The target is a GAF domain-containing protein from an unclassified Variovorax.

Target sequence: MKRGSEMPAFDHVEWSERIAAVTAEAYGVDGISAIERSIGGLLRIVREQIDLEVVFVGEFAFGRRIFRHVAARDDDAIIEVGQSHEIDKTICQRIVDGRMPNVMESVARVRMQYGLPPEYGVLGAHIGVPVRFADGGLYGVLCGFSLEARDHLGDRDVKRMEMAANAAARLIAQARGLDVDQAAEALN

Starting nanobody, numbered sequentially along the chain: QVQLQESGGGLVQAGGSLRLSCAASGSNFRLFIAGWYRQAPGKEREFVAGIDVLGRTVYADSVKGRFTISRDNAKNTVYLQMNSLKPEDTAVYYCAVQPNYSTATESSYYDENFYWGQGTQVTVSS

A model of the two together, with the target as the first chain:
Amino acid sequence: MKRGSEMPAFDHVEWSERIAAVTAEAYGVDGISAIERSIGGLLRIVREQIDLEVVFVGEFAFGRRIFRHVAARDDDAIIEVGQSHEIDKTICQRIVDGRMPNVMESVARVRMQYGLPPEYGVLGAHIGVPVRFADGGLYGVLCGFSLEARDHLGDRDVKRMEMAANAAARLIAQARGLDVDQAAEALN
Amino acid sequence: QVQLQESGGGLVQAGGSLRLSCAASGSNFRLFIAGWYRQAPGKEREFVAGIDVLGRTVYADSVKGRFTISRDNAKNTVYLQMNSLKPEDTAVYYCAVQPNYSTATESSYYDENFYWGQGTQVTVSS
Repeated sequence: MKRGSEMPAFDHVEWSERIAAVTAEAYGVDGISAIERSIGGLLRIVREQIDLEVVFVGEFAFGRRIFRHVAARDDDAIIEVGQSHEIDKTICQRIVDGRMPNVMESVARVRMQYGLPPEYGVLGAHIGVPVRFADGGLYGVLCGFSLEARDHLGDRDVKRMEMAANAAARLIAQARGLDVDQAAEALN
Repeated sequence: QVQLQESGGGLVQAGGSLRLSCAASGSNFRLFIAGWYRQAPGKEREFVAGIDVLGRTVYADSVKGRFTISRDNAKNTVYLQMNSLKPEDTAVYYCAVQPNYSTATESSYYDENFYWGQGTQVTVSS
């Protein structure tokens, strides 16, 4: 029996519960290792849910977009943690600035329209959202991509990504609070 | 208020090494991320290396494997060890620090939260 023609609605409660489940280890925990594992788990479920090859969290720092966390379908991800690019040459900046949509079926097809470097000529589907702290401060981006074009992404996936980005921001802020506390102890 | 003082620049032959230091004063240095930038004559200032409050590092491709950034929070100092120097590394090197995150608007995180040193000259002869 065919179902869902009238019921395509995104169930944010179910998605919120999945996020909570994979990040439960880190909530209220002082250990940076547990926080890092929770971010890893979060990216894994995002990648599975949006069905793309790679999902990453990028930090904006030093005038660069730095890959801080990466979840890939296979061990052969084309990006590595610690790799960076100038912010002004990234899709990430254009999404944050509102110059590009959150979802692109094929970056290669629109590269010239958005003034992206030639390297993006091989990139297919892309989805991205800002990662912002509760006070509105911009940390960076949560993005996913594949080398092949994809036409299955839409507003529901952007909402899923936004919810995950909020969870990532909370975990990152928690890890930064631990770093600040450790630095303060070194003064004493 | 943060004041930064670079030292360790100079003249060195290709293949040689130098160690730059950047001493910070009047700040909680350990709460800032820190970086090195350089500007050669007639070129724009470019990123060289950065280090965050956790000690995680990032490098420009042109220096990866040859340069090492480090920090000593007890001395409020960030270092750049430069090995296997090449004539194209000739530039004025600047230390910079900024808060651990961007604030307010996304355009401000590119340039306005940085505190810069005065620069130190590195000259690599062939």

All structures and binding outcomes described here were computed, and none was measured.

## Trial 1: G35K + G50H

The binder's G35 in CDR1 and G50 in CDR2 each grazed the target's loop residue F62. In comparison to the starting design, the binder carrying G35K + G50H showed a large loss of predicted affinity.

The variant could not be placed reliably on the target. Glycine has no side chain, so lysine and histidine may have filled space that F62 needed, although their separate effects were unknown. The starting design remained the parent.

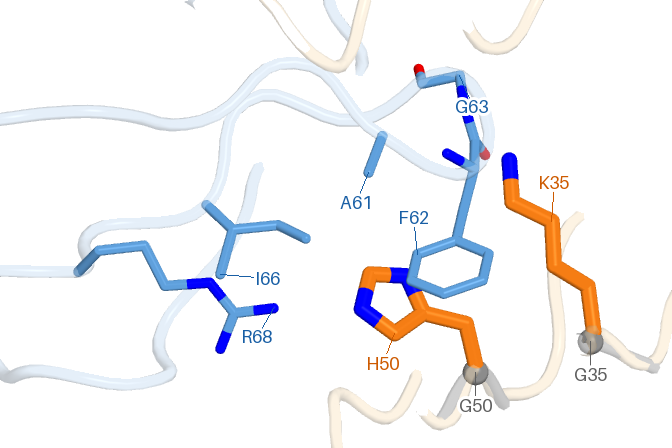
G35K + G50H near target A61, F62 and G63, with the variant laid onto the parent's pose, old side chains in gray, new ones in orange and target residues in blue. Only one of the repeated predictions is pictured each time, with dashes for its possible hydrogen bonds; the description keeps to bonds found in a majority of the models.

## Trial 2: N100W

In CDR3, the binder's N100 lay against R176 on a target helix. Predicted binding under N100W was severely impaired.

No dependable pose emerged. Tryptophan can stack against arginine, but its double ring was probably too bulky for a site occupied by a small polar amide. The mutation was dropped.

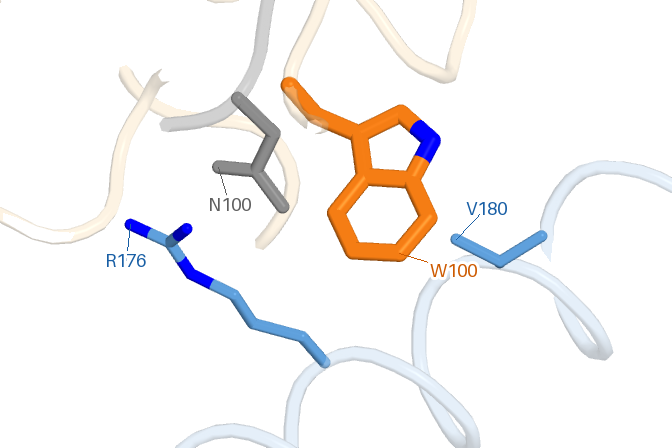
N100W near target R176 and V180, with the variant laid onto the parent's pose.

## Trial 3: Q98F + D111E

The binder's Q98 brushed target F62, while D111, also in CDR3, had no lasting contact with the target. In the presence of Q98F + D111E, modelled binding appeared enhanced.

The pose shifted, leaving E111 lightly touching F62 and F98 without a consistent partner. These contacts did not explain the gain, and neither mutation could be credited alone. Both were carried forward in the new parent.

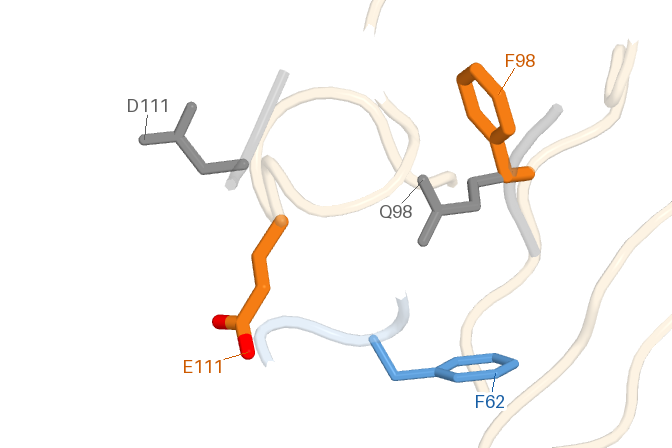
Q98F + D111E with target F62.

## Trial 4: V58S + Y101N

In CDR2, the binder's V58 rested on target F62 and the strand residue I66, and Y101 in CDR3 just reached target R176. Introduced into the parent, V58S + Y101N produced a large loss in predicted binding.

The modelled placement became uncertain. Serine is a poor partner for nonpolar side chains, so a weakened hydrophobic contact was a plausible cause, but removal of the tyrosine ring could also have contributed. Neither mutation was kept.

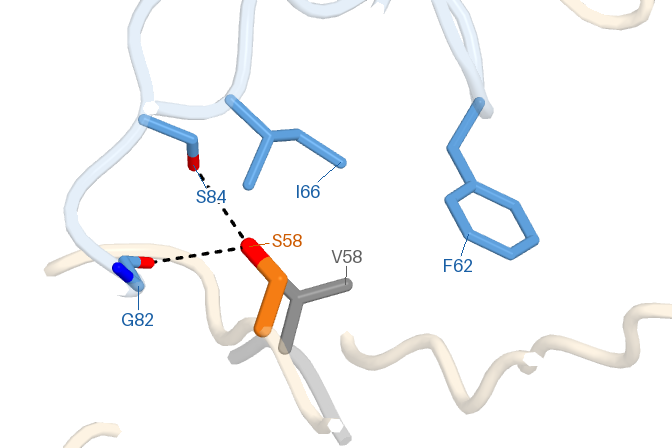
V58S near target F62 and I66.

## Trial 5: V58A

This trial changed only the binder's V58, which spanned target F62 and I66. Introduced into this binder, V58A was a setback for predicted binding.

A58 still met I66 but no longer reached F62. Alanine is nonpolar like valine, so the result suggested that size mattered too, with the branched side chain needed to cover both residues. Valine stayed.

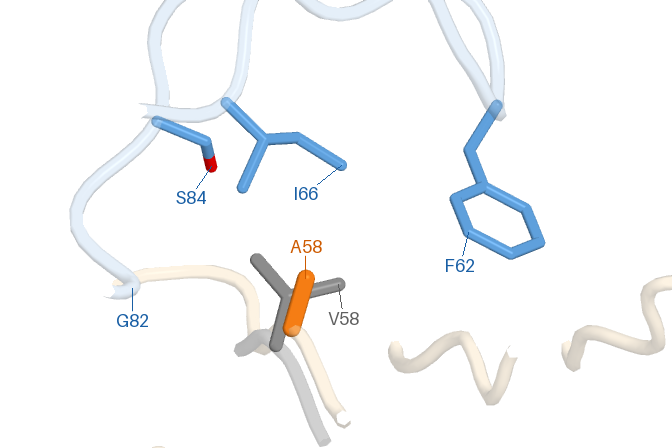
V58A with target F62 and I66.

## Trial 6: S102Y + Y109F

In CDR3, the binder's S102 made slight contact with target R176, and Y109 sat against target F60 and I87. In comparison to the parent, the binder carrying S102Y + Y109F showed a steep loss of computed affinity.

The variant had no trustworthy pose. The added ring at 102 may have crowded the helix, or the hydroxyl removed from 109 may have helped to seat the loop. The trial could not distinguish these possibilities, and the parent was retained.

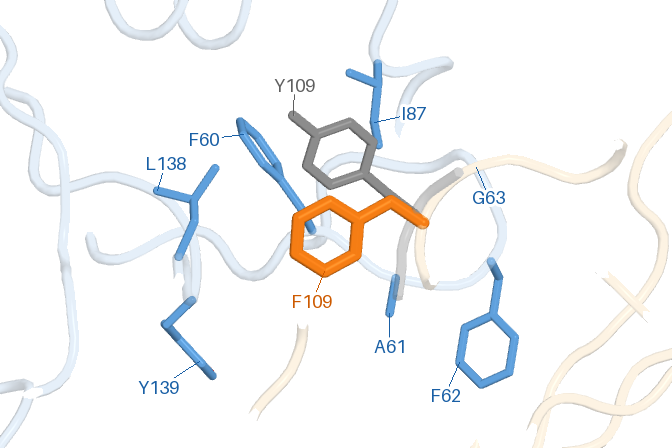
Y109F near target F60, I87 and L138.

## Trial 7: T103S

The binder's T103 in CDR3 lightly touched target D135. Predicted binding under T103S was preserved.

S103 made the same marginal contact. Serine keeps the hydroxyl of threonine and lacks only a methyl group, which apparently contributed little here. The mutation was not adopted.

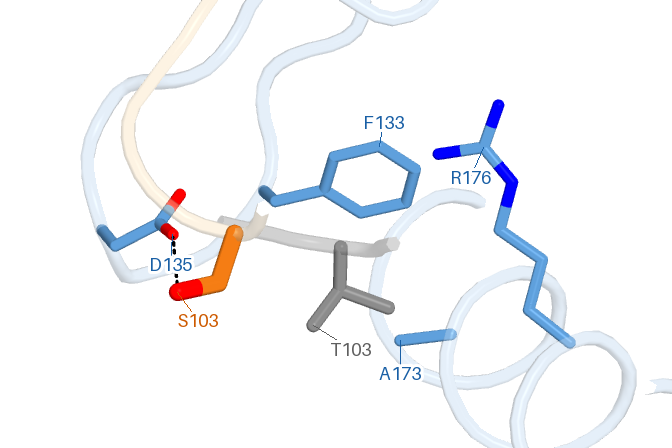
T103S near target F133, D135 and R176.

## Trial 8: R30M + S102R

In CDR1, the binder's R30 hydrogen-bonded to the backbone of the target's helical A183 and leaned on A183 and L187. The binder's S102 skimmed target R176. In the presence of R30M + S102R, modelled binding appeared essentially unaffected.

The pose moved, M30 settled against target A184, and R102 found no regular partner. The hydrogen bond from R30 therefore seemed dispensable, unless other changes made up for it. The parent stayed the same.

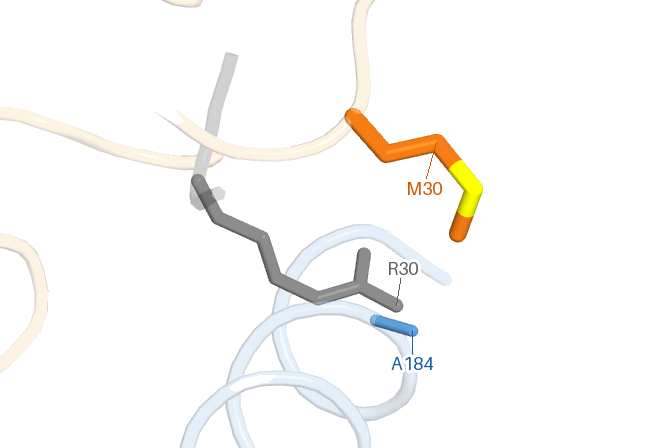
R30M beside target A184, with the parent laid onto the new pose.

## Trial 9: T105E

The binder's T105 in CDR3 had no persistent contact with the target. Introduced into the parent, T105E produced no net change in predicted binding.

E105 also stayed clear of the target, probably leaving its charge in solvent. Elsewhere, the binder's D52 gained a salt bridge with target R68, without any overall benefit. T105E was set aside.

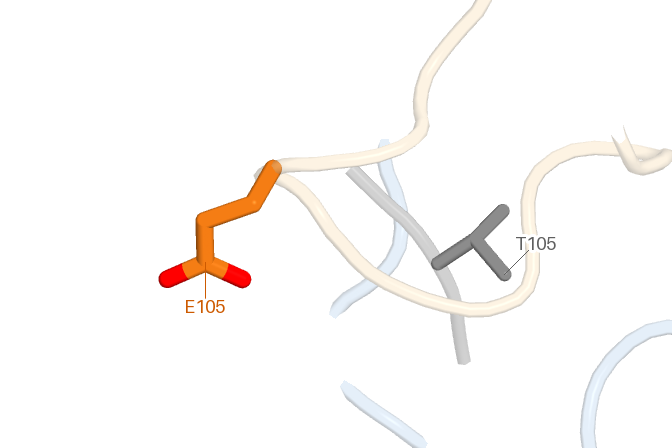
T105E, with no target residue close enough to be drawn.

## Trial 10: I33Y

The binder's I33 in CDR1 lay against target F62. Introduced into this binder, I33Y was a large improvement for predicted binding.

Y33 kept the F62 contact, extended along the target's strand residues E59 and A61, and hydrogen-bonded to both E59 and the helical R176. The binder's F98 also came to rest on A61. Tyrosine likely suited this site because its ring covered nonpolar surface, while its hydroxyl, able to donate and accept hydrogen bonds, could engage an acidic and a basic side chain together. This variant became the parent.

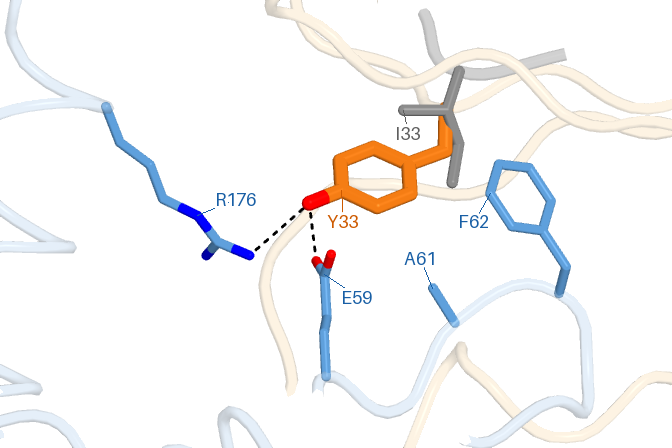
I33Y with target E59, A61, F62 and R176.

## Trial 11: L54V + V58F

In CDR2, the binder's L54 grazed the target's helical A175 and A183, and V58 covered target F62 and I66. In comparison to the parent, the binder carrying L54V + V58F showed a loss of predicted affinity.

V54 fell out of contact. F58 retained F62 and I66 and also reached target R68 and G82, while the binder's Y110 gained contact with target I87. Wider contact did not mean a better design: the ring may have fitted awkwardly, or shortening residue 54 may have cost more than the ring supplied. Both mutations were discarded.

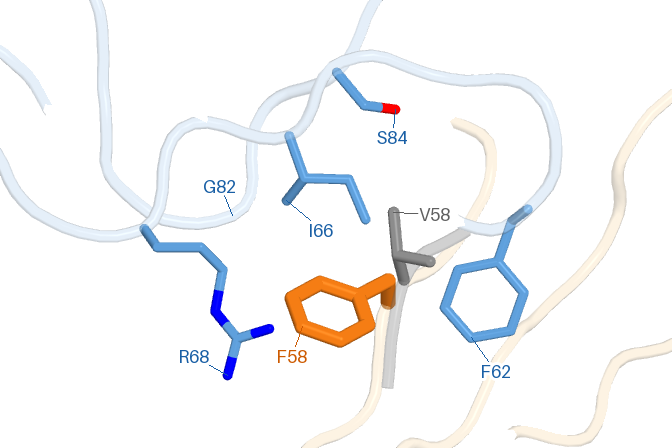
V58F with target F62, I66, R68 and G82.

## Trial 12: S107F

The binder's S107 in CDR3 did not consistently touch the target. Modelled binding under S107F was preserved.

F107 found no partner either, although the binder's Y110 again met target I87. A hydrophobic ring generally helps when it can be buried, and this one seemed to have no target surface within reach. It was not carried forward.

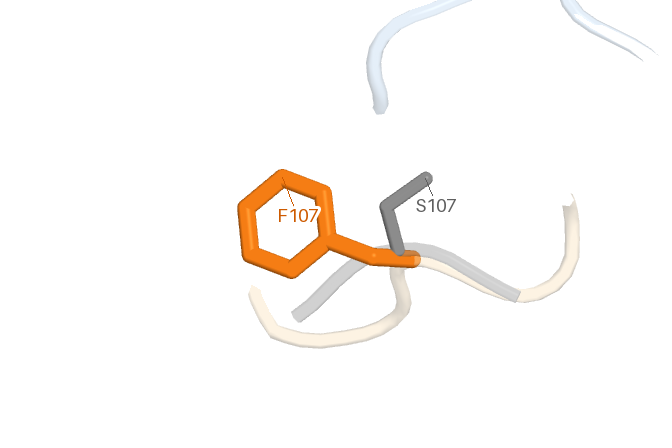
S107F, with no target residue near enough to be shown.

## Trial 13: L31R

The binder's L31 in CDR1 had touched target V180 in the starting design but had no stable contact in the parent. In the presence of L31R, predicted binding appeared unaffected.

R31 was likewise unengaged. Tolerance of a switch from a hydrophobic to a charged side chain suggested that this position lay outside the working interface. Leucine was retained.

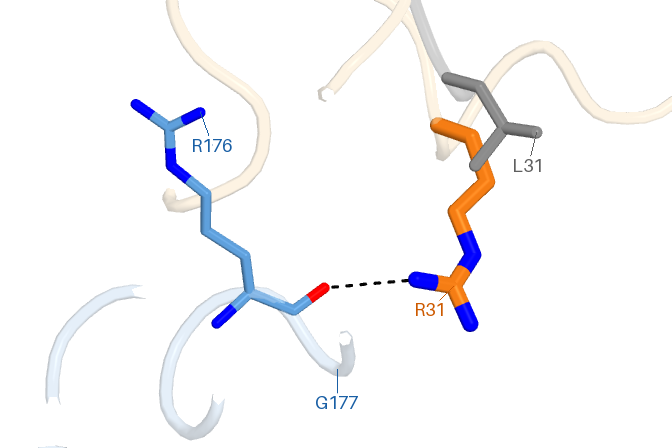
L31R near target R176 and G177.

## Trial 14: Y33R + A104L

The binder's Y33 hydrogen-bonded to target E59 and R176 and lay along E59, A61 and F62. In CDR3, A104 brushed target R132, G136 and G137. Introduced into the parent, Y33R + A104L produced a large loss in computed binding.

R33 kept F62 but lost the hydrogen bonds and brought its positive charge close to R176. L104 only grazed target D135 and L138, and the binder's F98 lost A61. Arginine might have seemed a natural partner for E59, but repulsion from R176 and the missing tyrosine contacts probably hurt, with a contribution from A104L also possible. The parent was kept.

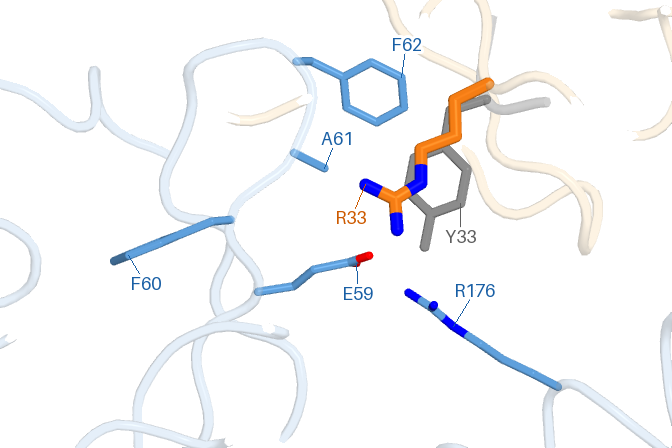
Y33R with target E59, A61, F62 and R176.

## Trial 15: Y33W + G50I

The binder's Y33 linked target E59 and R176 while covering A61 and F62, and its G50 was in faint contact with F62. Introduced into this binder, Y33W + G50I was a major setback for predicted binding.

W33 still lay against E59, A61 and F62, but the hydrogen bonds were gone. I50 pressed on F62, while the binder's framework residue F47 lost F62 and its F98 lost A61. An aromatic ring may not have sufficed without the tyrosine hydroxyl, and isoleucine may have displaced neighboring contacts, consistent with the crowding suspected in trial 1. Neither mutation was tested alone, and neither was kept.

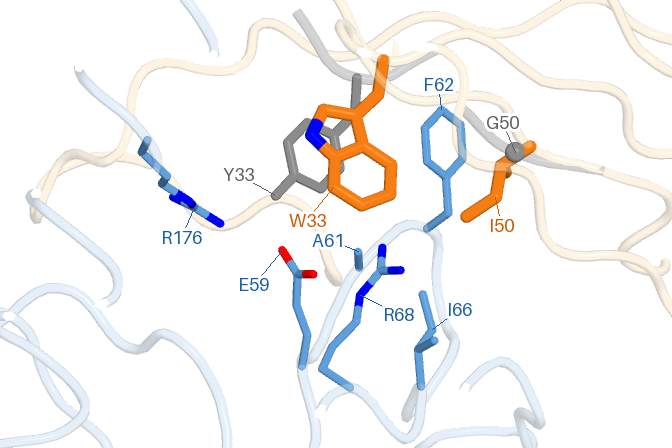
Y33W + G50I with target E59, A61, F62 and R176.

## Trial 16: R30F

In this parent, the binder's R30 only brushed target V180. In comparison to the parent, the binder carrying R30F showed essentially no change in predicted affinity.

F30 lay against target A183, A184 and L187. As with methionine in trial 8, nonpolar contact here brought no net gain, suggesting that this edge of the interface contributed little. The mutation was not adopted.

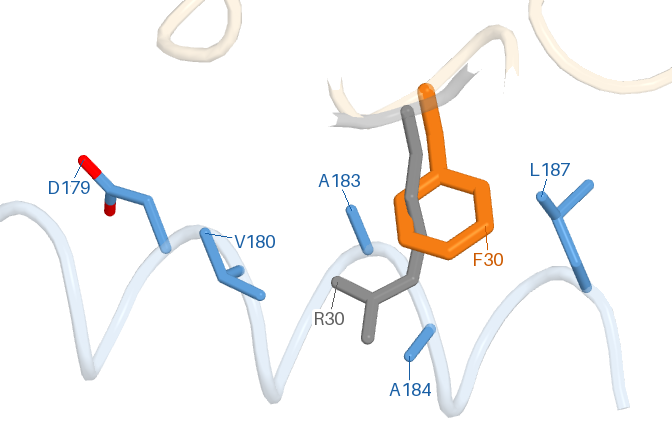
R30F with target A183, A184 and L187.

## The final design and what the predictions favor

The best design was the variant from trial 10, carrying I33Y + Q98F + D111E. Its predicted binding was far better than that of the starting design, and its interface was modelled with confidence.

Final sequence: QVQLQESGGGLVQAGGSLRLSCAASGSNFRLFYAGWYRQAPGKEREFVAGIDVLGRTVYADSVKGRFTISRDNAKNTVYLQMNSLKPEDTAVYYCAVFPNYSTATESSYYEENFYWGQGTQVTVSS

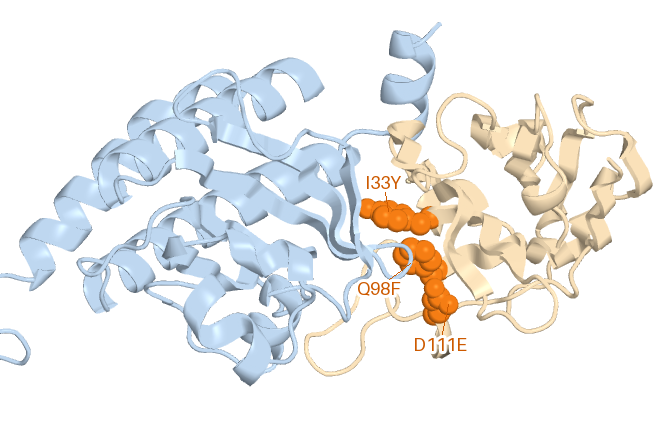
The whole final complex, with the target in pale blue, the binder in pale orange and the side chains that differ from the start as orange spheres.

The predictions favored a close hydrophobic fit around target F62, supplied by the binder's Y33, F47, V58, F98 and F114, with framework Y37 hydrogen-bonding to the F62 backbone. The clearest preference was for tyrosine at binder position 33, where a ring and a hydroxyl together served target E59, A61, F62 and R176. At position 58, valine covered target F62 and I66, and alanine appeared too short.

Around this core, the models favored keeping the compact, polar N100 of the binder, which lay against target R176 and made a backbone hydrogen bond to it. The binder's Y109 covered target F60, I87 and L138 and shared a backbone hydrogen bond with G63, although the need for its hydroxyl was unresolved. Charge matching was imperfect: binder D52 formed a salt bridge with target R68 but sat near E59, and binder R56 lay against the like-charged R68. The substitutions tried at binder positions 30, 31, 103, 105 and 107 made little predicted difference.

The predictions argued against tryptophan at binder position 100 and against trimming V58. Less firmly, because the mutations came in pairs, they disfavored bulky replacements for the binder's G35 and G50, phenylalanine at 58, and giving up Y33 for tryptophan or for a positive charge beside target R176.